Interviewer: A binder for this site has to cover oily side chains on the target's helices while accommodating the charged groups beside them. The target is an EF-hand domain-containing protein from Photobacterium, possibly just one domain of it, and the binder is a 74-residue minibinder.

Target sequence: MAIYHDKFIEAKVVQQGKVSSGDIMGAFPLDLKRANEILKFYSVKNTGSIEYSDIEHLYKQTDSFRPLYHNCDPDEVIKAIGLLFK

Starting binder sequence: SNARKAAIIRPIFAYADAKTEEAIRRQGLSGGDAERLRRSVRRLVAVAIDFVVLEPDFESFVPNIYEAIDELTA

Predicted complex (target, then binder):
């Protein structure tokens, strides 16, 4: 799993309190199966920081959220990813 | 290696600077507006490089970085 997938997830969670497979597919050229794997791997790697909502069908930030990568500006992360993955 | 990466990165920033000055000239920017564009391009290029510089496939992103510079300075 690439580090920039994780940084994108954290940027979305910090900005919106949530992240979905749709967010992943909108940012990267990958399918739904891969997007779900990326989210699941992040949730396991950073245990307790996000949890899946059966109601909303997405991952939500928990009170235990702690980013794996520090000093990342969410706006810059999302913009840089948009430029790197057209 | 770090030396190899530096040899790749230095031309990217040189290209970014050149394209930024062309855009400044083309757009008639001066003073603070010109400096804001310089800072914006440099910062975003640095962030983009930092995203991928440690990836095993770093060199495969280099064309995308050059393309991003073209977009930022269009």
């Amino acid at each position: 799993m690439a580090i920039y997938h994780d940084k994108f997830i954290e940027a979305k969670v910090v900005q919106q309190g949530k992240v979905s497979s749709g967010d992943i597919m909108g940012a990267f050229p990958l399918d739904l199966k891969r997007a779900n794997e990326i989210l699941k791997f992040y949730s396991v790697k950073n245990t307790g920081s996000i949890e899946y909502s059966d109601i909303e069908h997405l991952y939500k930030q928990t009170d235990s959220f702690r980013p794996l990568y520090h000093n990342c500006d969410p706006d810059e992360v999302i913009k840089a990813i948009g430029l790197l993955f057209k | 290696s770090n030396a190899r990466k530096a040899a790749i990165i230095r031309p990217i920033f040189a290209y970014a600077d050149a394209k930024t000055e062309e855009a400044i000239r083309r757009q008639g920017l001066s003073g603070g507006d010109a400096e804001r564009l310089r800072r914006s391009v440099r910062r975003l290029v640095a962030v983009a490089i930092d995203f991928v510089v440690l990836e095993p496939d770093f060199e495969s992103f280099v064309p995308n970085i050059y393309e991003a510079i073209d977009e930022l300075t269009a």

How do the two fit together?

Designer: All the structures and binding outcomes here are computed predictions, and none has been measured. The binder's second helix lays L44, A48, F51 and V52 against a surface that includes target Y4, V77, A80, I81, L83 and L84, while binder D50 forms a salt bridge with target K7. Loop residue E55 meets the start of the target chain, and the third helix meets its end. Each design is compared with the working design, the best up to that point.

Interviewer: Say whether V47->T raises predicted binding.

Designer: It doesn't; binding is flat, so valine stays. In the second helix, V47 only grazes target E76 and A80. Threonine, similar in shape but more polar, rests against A80, while the binder's E67 loses its salt bridge to target K86.

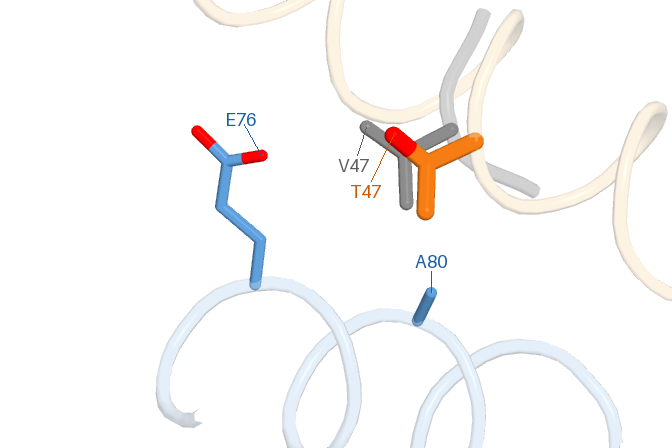
V47->T near target E76 and A80, with the old side chain in gray, the new one in orange and target residues in blue. Throughout, dashed lines are the polar contacts of just the one model drawn; the description keeps to bonds found in a majority of the models.

Interviewer: Is the binder predicted to bind better or worse after A68->M?

Designer: Much better, and this becomes the working design. Alanine in the third helix touches target L83, whereas methionine reaches A80 too. Its long, flexible side chain probably fills nonpolar space that a methyl group leaves empty. Nearby, binder V47 gains target C72 and V77, although L44 gives up A80 and L83.

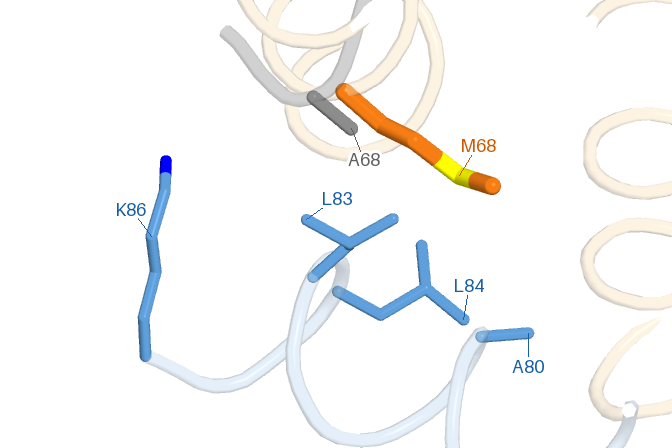
A68->M beside target A80, L83, L84 and K86.

Interviewer: With F61->W, would the binder be expected to hold the target more firmly?

Designer: No, far less firmly, so F61 remains. Either ring at this third-helix position lies against target Y4 and F85, but with tryptophan, binder F51 loses target F8 and F28. The larger ring may disturb its neighbours without finding new partners.

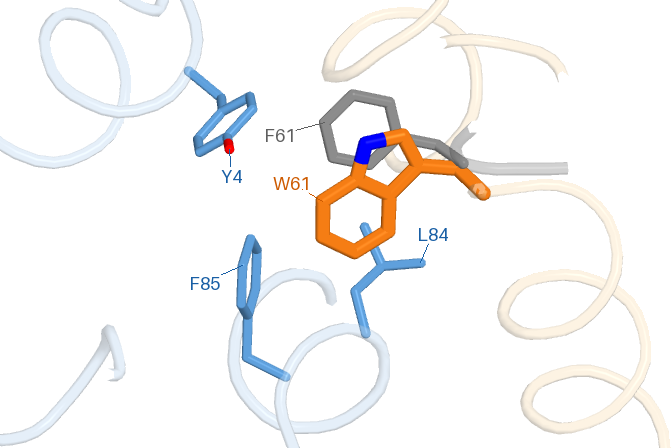
F61->W with target Y4, L84 and F85.

Interviewer: Categorise the predicted effect of R43->E: affinity-enhancing, affinity-reducing or affinity-neutral.

Designer: Strongly affinity-reducing, and it is dropped. R43, in the second helix, forms a salt bridge with target E76. With the charge reversed, the binder shifts, and E43 pairs with target K7 and hydrogen-bonds to N71. Binder L44 and V47 lose some of their partners, so the cost may lie in that rearrangement.

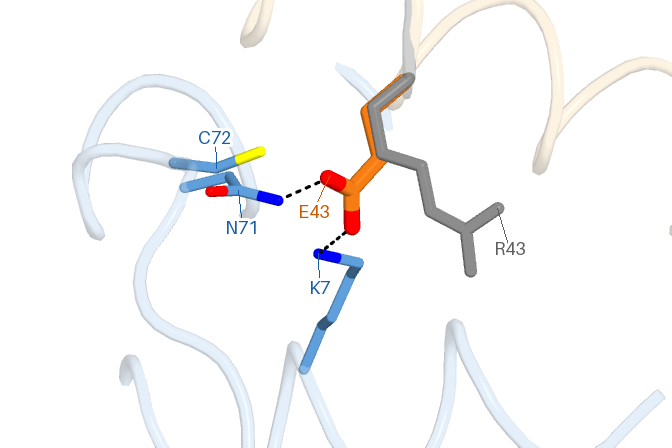
R43->E near target K7, N71 and C72, with the old binder laid onto the new pose.

Interviewer: Does F51->M raise predicted binding?

Designer: It does, and methionine joins the working design. The phenylalanine, in the second helix, contacts target Y4, K7, F8, F28, V77, I81 and F85. Methionine keeps Y4 and I81 and adds A80. It touches less, so the contacts alone don't explain the gain, though a slimmer nonpolar side chain may fit more comfortably.

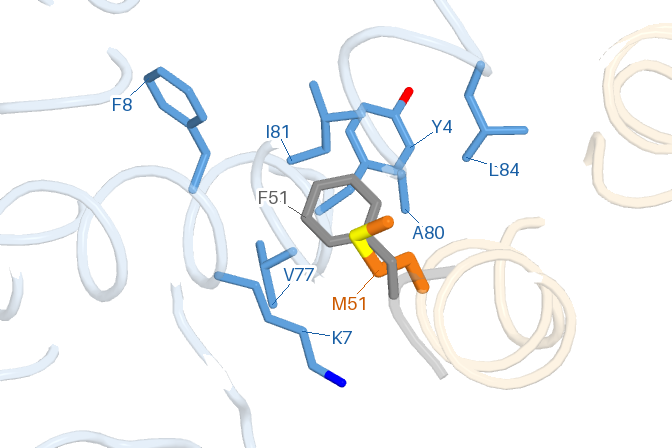
F51->M among target Y4, K7, F8, V77, A80, I81 and L84.

Interviewer: After L54->E, is modelled binding better or worse?

Designer: Neither, it should be similar, and leucine is kept. L54 sits in a loop against target I3, while glutamate finds no lasting partner. That peripheral contact seems dispensable.

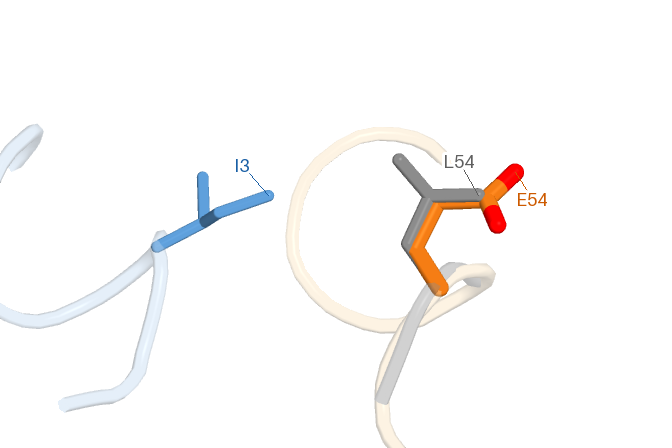
L54->E beside target I3.

Interviewer: Would A48->W + E55->Y give a firmer predicted hold?

Designer: No, a much weaker one, and neither is kept. In the second helix, tryptophan still touches target L84, as alanine does. Tyrosine abandons E55's contacts with target A2, Y4 and the I3 backbone for H5, P29, L30 and F85. The binder moves, and its R43 loses target E76. The added bulk may force that move, but the blame can't be divided.

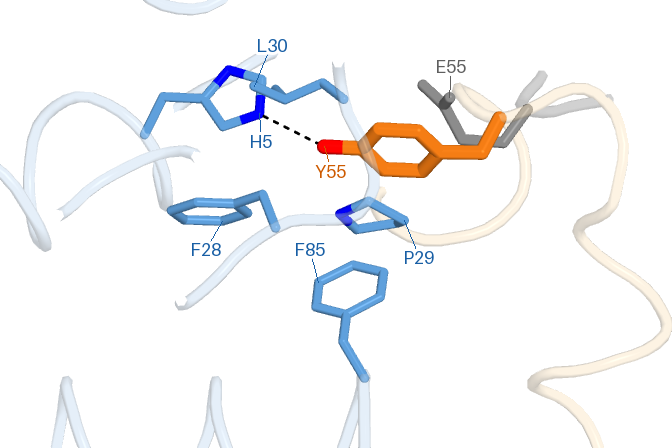
E55->Y near target H5, F28, P29, L30 and F85, with the old binder laid onto the new pose.

Interviewer: How would you classify E67->A for predicted affinity?

Designer: Affinity-neutral, so the working design stands. E67, in the third helix, only brushes target K86 at this stage, and alanine makes no stable contact. There is apparently little to lose.

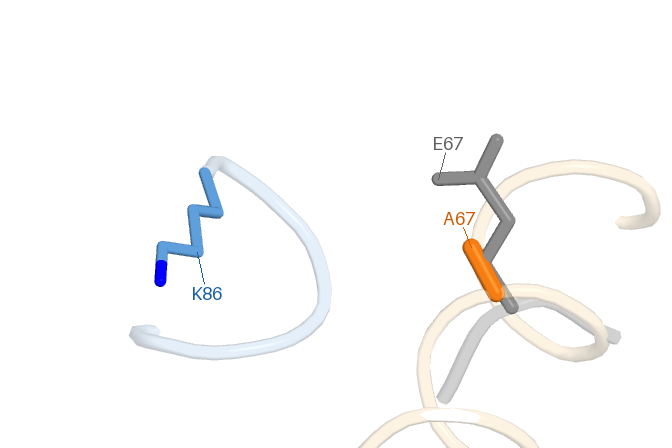
E67->A near target K86.

Interviewer: Say whether L44->W improves computed binding.

Designer: It doesn't; it lowers it sharply, and L44 stays. Both side chains lie against target E76, K79 and A80, but with tryptophan, binder M51 and M68 both lose A80. The wide ring plausibly interferes with the close fit around that small residue.

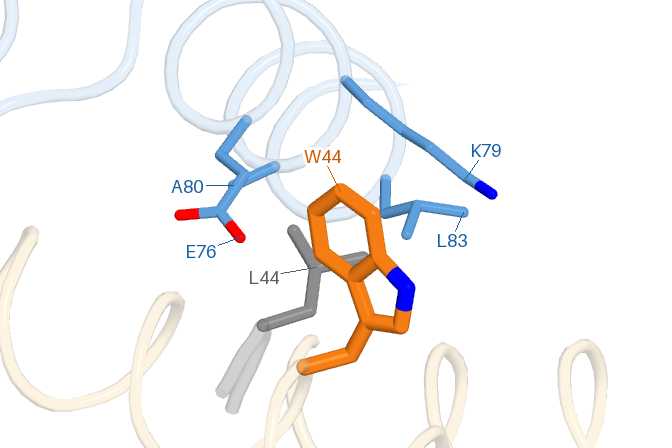
L44->W against target E76, K79, A80 and L83.

Interviewer: Should we expect better or worse binding from M51->D?

Designer: Far worse, apparently, so methionine is retained. Aspartate gives up target Y4, A80 and I81 and touches only F85, while binder D50 loses its salt bridge to K7. A short, charged group is probably costly here, because a nonpolar surface cannot replace the water it must shed.

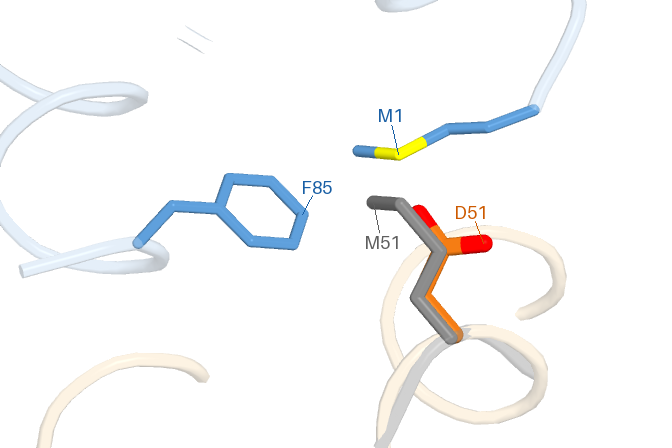
M51->D near target M1 and F85, with the old binder laid onto the new pose.

Interviewer: With E55->K + N64->V, does the modelled binder hold on more firmly?

Designer: No, less firmly, and both are discarded. Lysine keeps target Y4 but loses A2 and the hydrogen bond to the I3 backbone. In the third helix, N64 hydrogen-bonds to the backbone of target L84, whereas valine can only lean against that residue. Either replacement, or both, could be responsible.

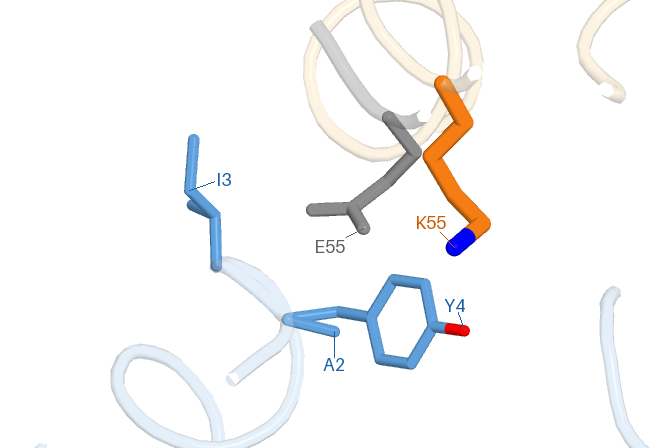
E55->K beside target A2, I3 and Y4.

Interviewer: Which category does the prediction give V52->D?

Designer: Strongly affinity-reducing, so V52 remains. Valine in the second helix rests on target Y4. Aspartate holds no contact, and binder M51 loses target A80. A charge seems poorly suited to this edge of the nonpolar patch.

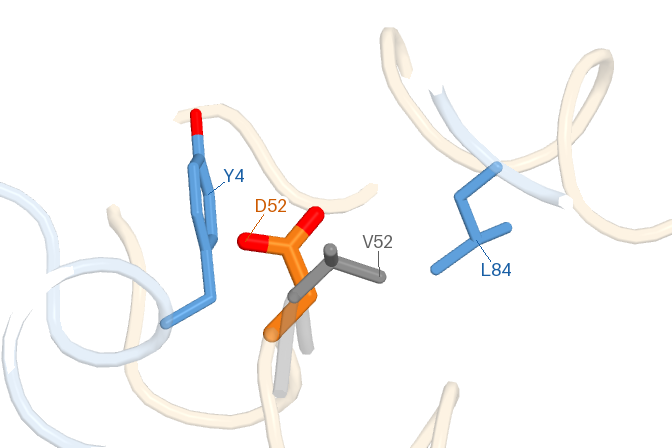
V52->D near target Y4 and L84.

Interviewer: Does M68->Y raise expected binding?

Designer: It doesn't; it lowers it, and M68 is kept. Tyrosine retains target L83 but trades A80 for K79, and binder M51 loses A80 as well. A rigid ring probably cannot follow the surface as methionine does.

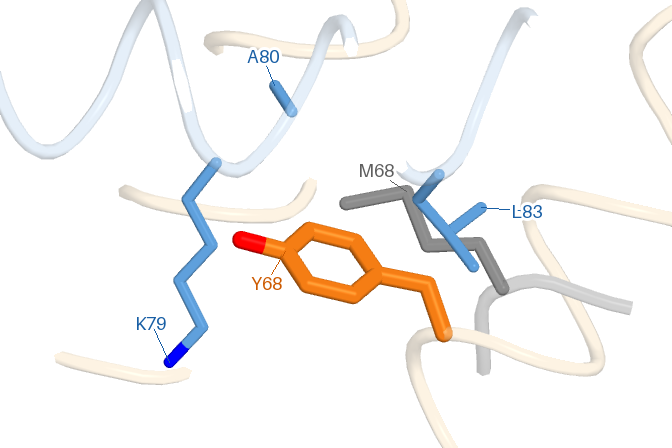
M68->Y with target K79, A80 and L83.

Interviewer: Is the prediction better or worse for E55->D?

Designer: Neither, so glutamate stays. The shorter acid still touches target Y4 but loses A2 and the hydrogen bond to the I3 backbone. Those contacts therefore look optional, and their loss alone is unlikely to explain the earlier paired replacements involving this position.

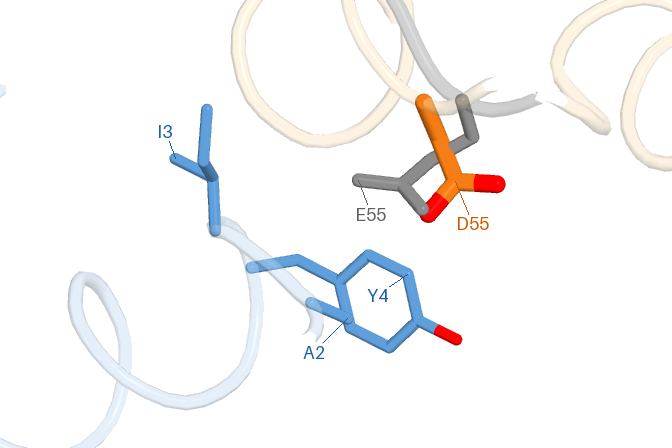
E55->D beside target A2, I3 and Y4.

Interviewer: Would V52->W be expected to tighten the binder's grip?

Designer: No, it loosens it greatly and is set aside. Tryptophan keeps target Y4 and adds L84 and F85, but binder A48 loses L84 and M51 loses A80. Its new contacts seem to come at its neighbours' expense. Together with the aspartate result, this suggests the position suits something small and nonpolar.

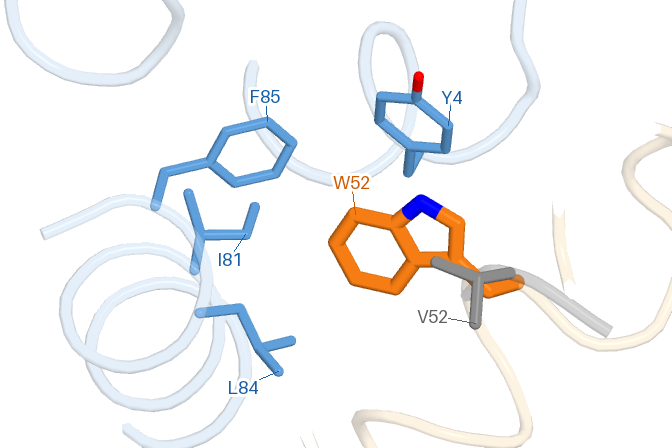
V52->W among target Y4, I81, L84 and F85.

Interviewer: Categorise A18->Y + M51->L by predicted affinity.

Designer: Affinity-enhancing, and both enter the working design. Position 18, in the first helix, has no consistent target contact with either side chain. Leucine at 51 keeps target Y4 and I81 and exchanges A80 for K7, while binder V47 picks up A80 and D50 picks up C72. Leucine may suit this hollow, but an indirect effect of the tyrosine can't be excluded.

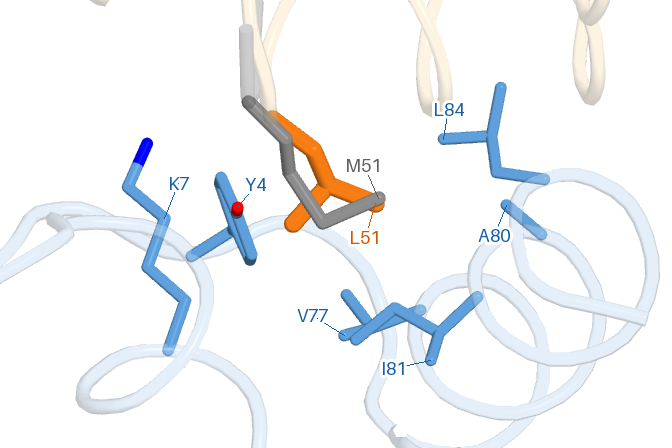
M51->L among target Y4, K7, V77, A80, I81 and L84.

Interviewer: Say whether E67->D raises modelled binding.

Designer: It doesn't; binding is level, and E67 is retained. In this working design, glutamate forms a salt bridge with target K86, which the shorter aspartate doesn't maintain. The pair seems to contribute little, perhaps because binder E71 also serves that lysine.

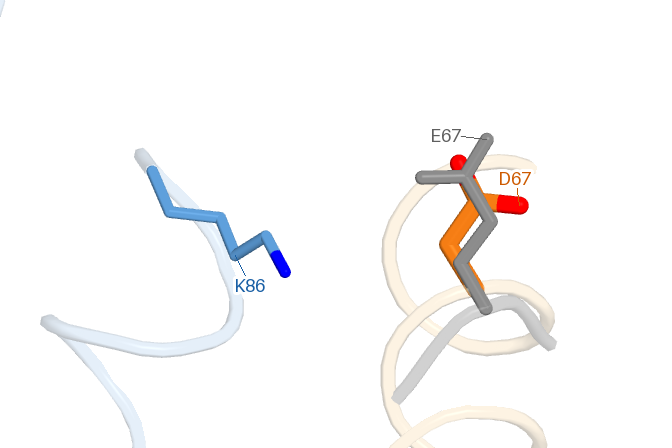
E67->D near target K86.

Interviewer: Would predicted binding be better or worse after A48->L + F61->L?

Designer: Much worse, so neither is carried forward. Position 48 moves from target L84 to A80, and leucine at 61 loses both Y4 and F85. Binder N64 also loses its hydrogen bond to the L84 backbone. Crowding at one position and a gap at the other are both plausible, and this design doesn't separate them.

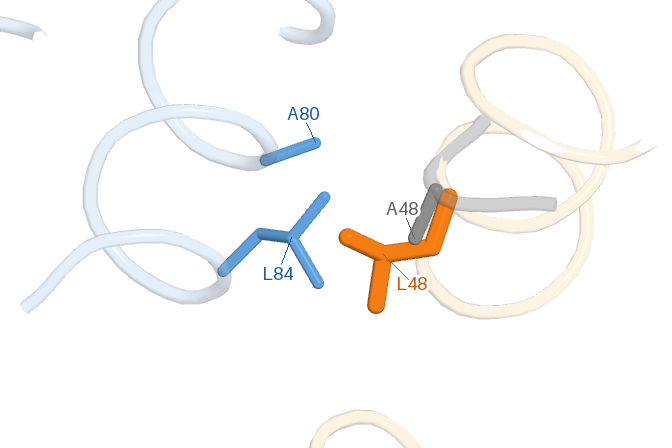
A48->L beside target A80 and L84.

Interviewer: Given R43->E + E67->S, is the binder expected to hold on more firmly?

Designer: No, about as firmly as before, and the working design is unchanged. The salt bridges to target E76 and K86 both disappear, and neither new side chain finds a steady partner. Unlike the earlier R43->E, this comes without a shift in pose. So the arginine's bridge isn't always needed, though the contacts don't reveal why the two cases differ.

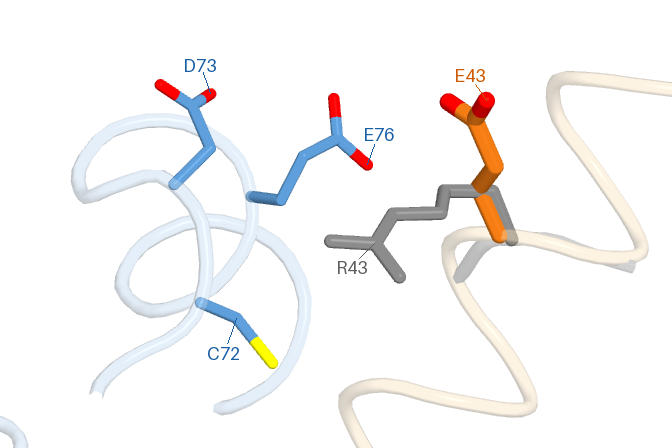
R43->E near target C72, D73 and E76.

Interviewer: Which design is best overall?

Designer: The one carrying A18->Y + F51->L + A68->M. It is predicted to bind far better than the starting binder, and its modelled interface is confident.

Final binder sequence: SNARKAAIIRPIFAYADYKTEEAIRRQGLSGGDAERLRRSVRRLVAVAIDLVVLEPDFESFVPNIYEMIDELTA

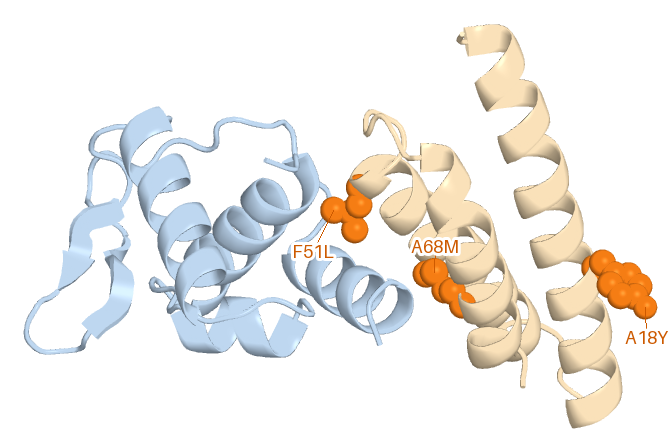
The whole final complex, with the target in pale blue, the binder in pale orange and the side chains that differ from the start as orange spheres.

Interviewer: What does this target want from a binder?

Designer: The predictions favor a close fit of moderately sized nonpolar side chains. Binder position 68 does best with methionine reaching target A80 and L83, ahead of alanine or tyrosine. Position 51 suits methionine, or leucine as tested alongside Y18, against target Y4 and I81. Around them, the favored designs keep L44 on target E76 and K79, a small A48 on L84, F61 on Y4 and F85, and a compact V52.

The polar edge looks more forgiving. Position 67 accepts several side chains, 54 accepts glutamate and 55 accepts either acid. D50's salt bridge to target K7 and N64's hydrogen bond to the L84 backbone persist in the best design, though neither position is tested alone, and arginine is the safer choice at 43. Above all, the predictions argue against aspartate at 51 or 52 and against tryptophan at 44, 52 or 61, where extra bulk appears to disrupt the neighbouring contacts.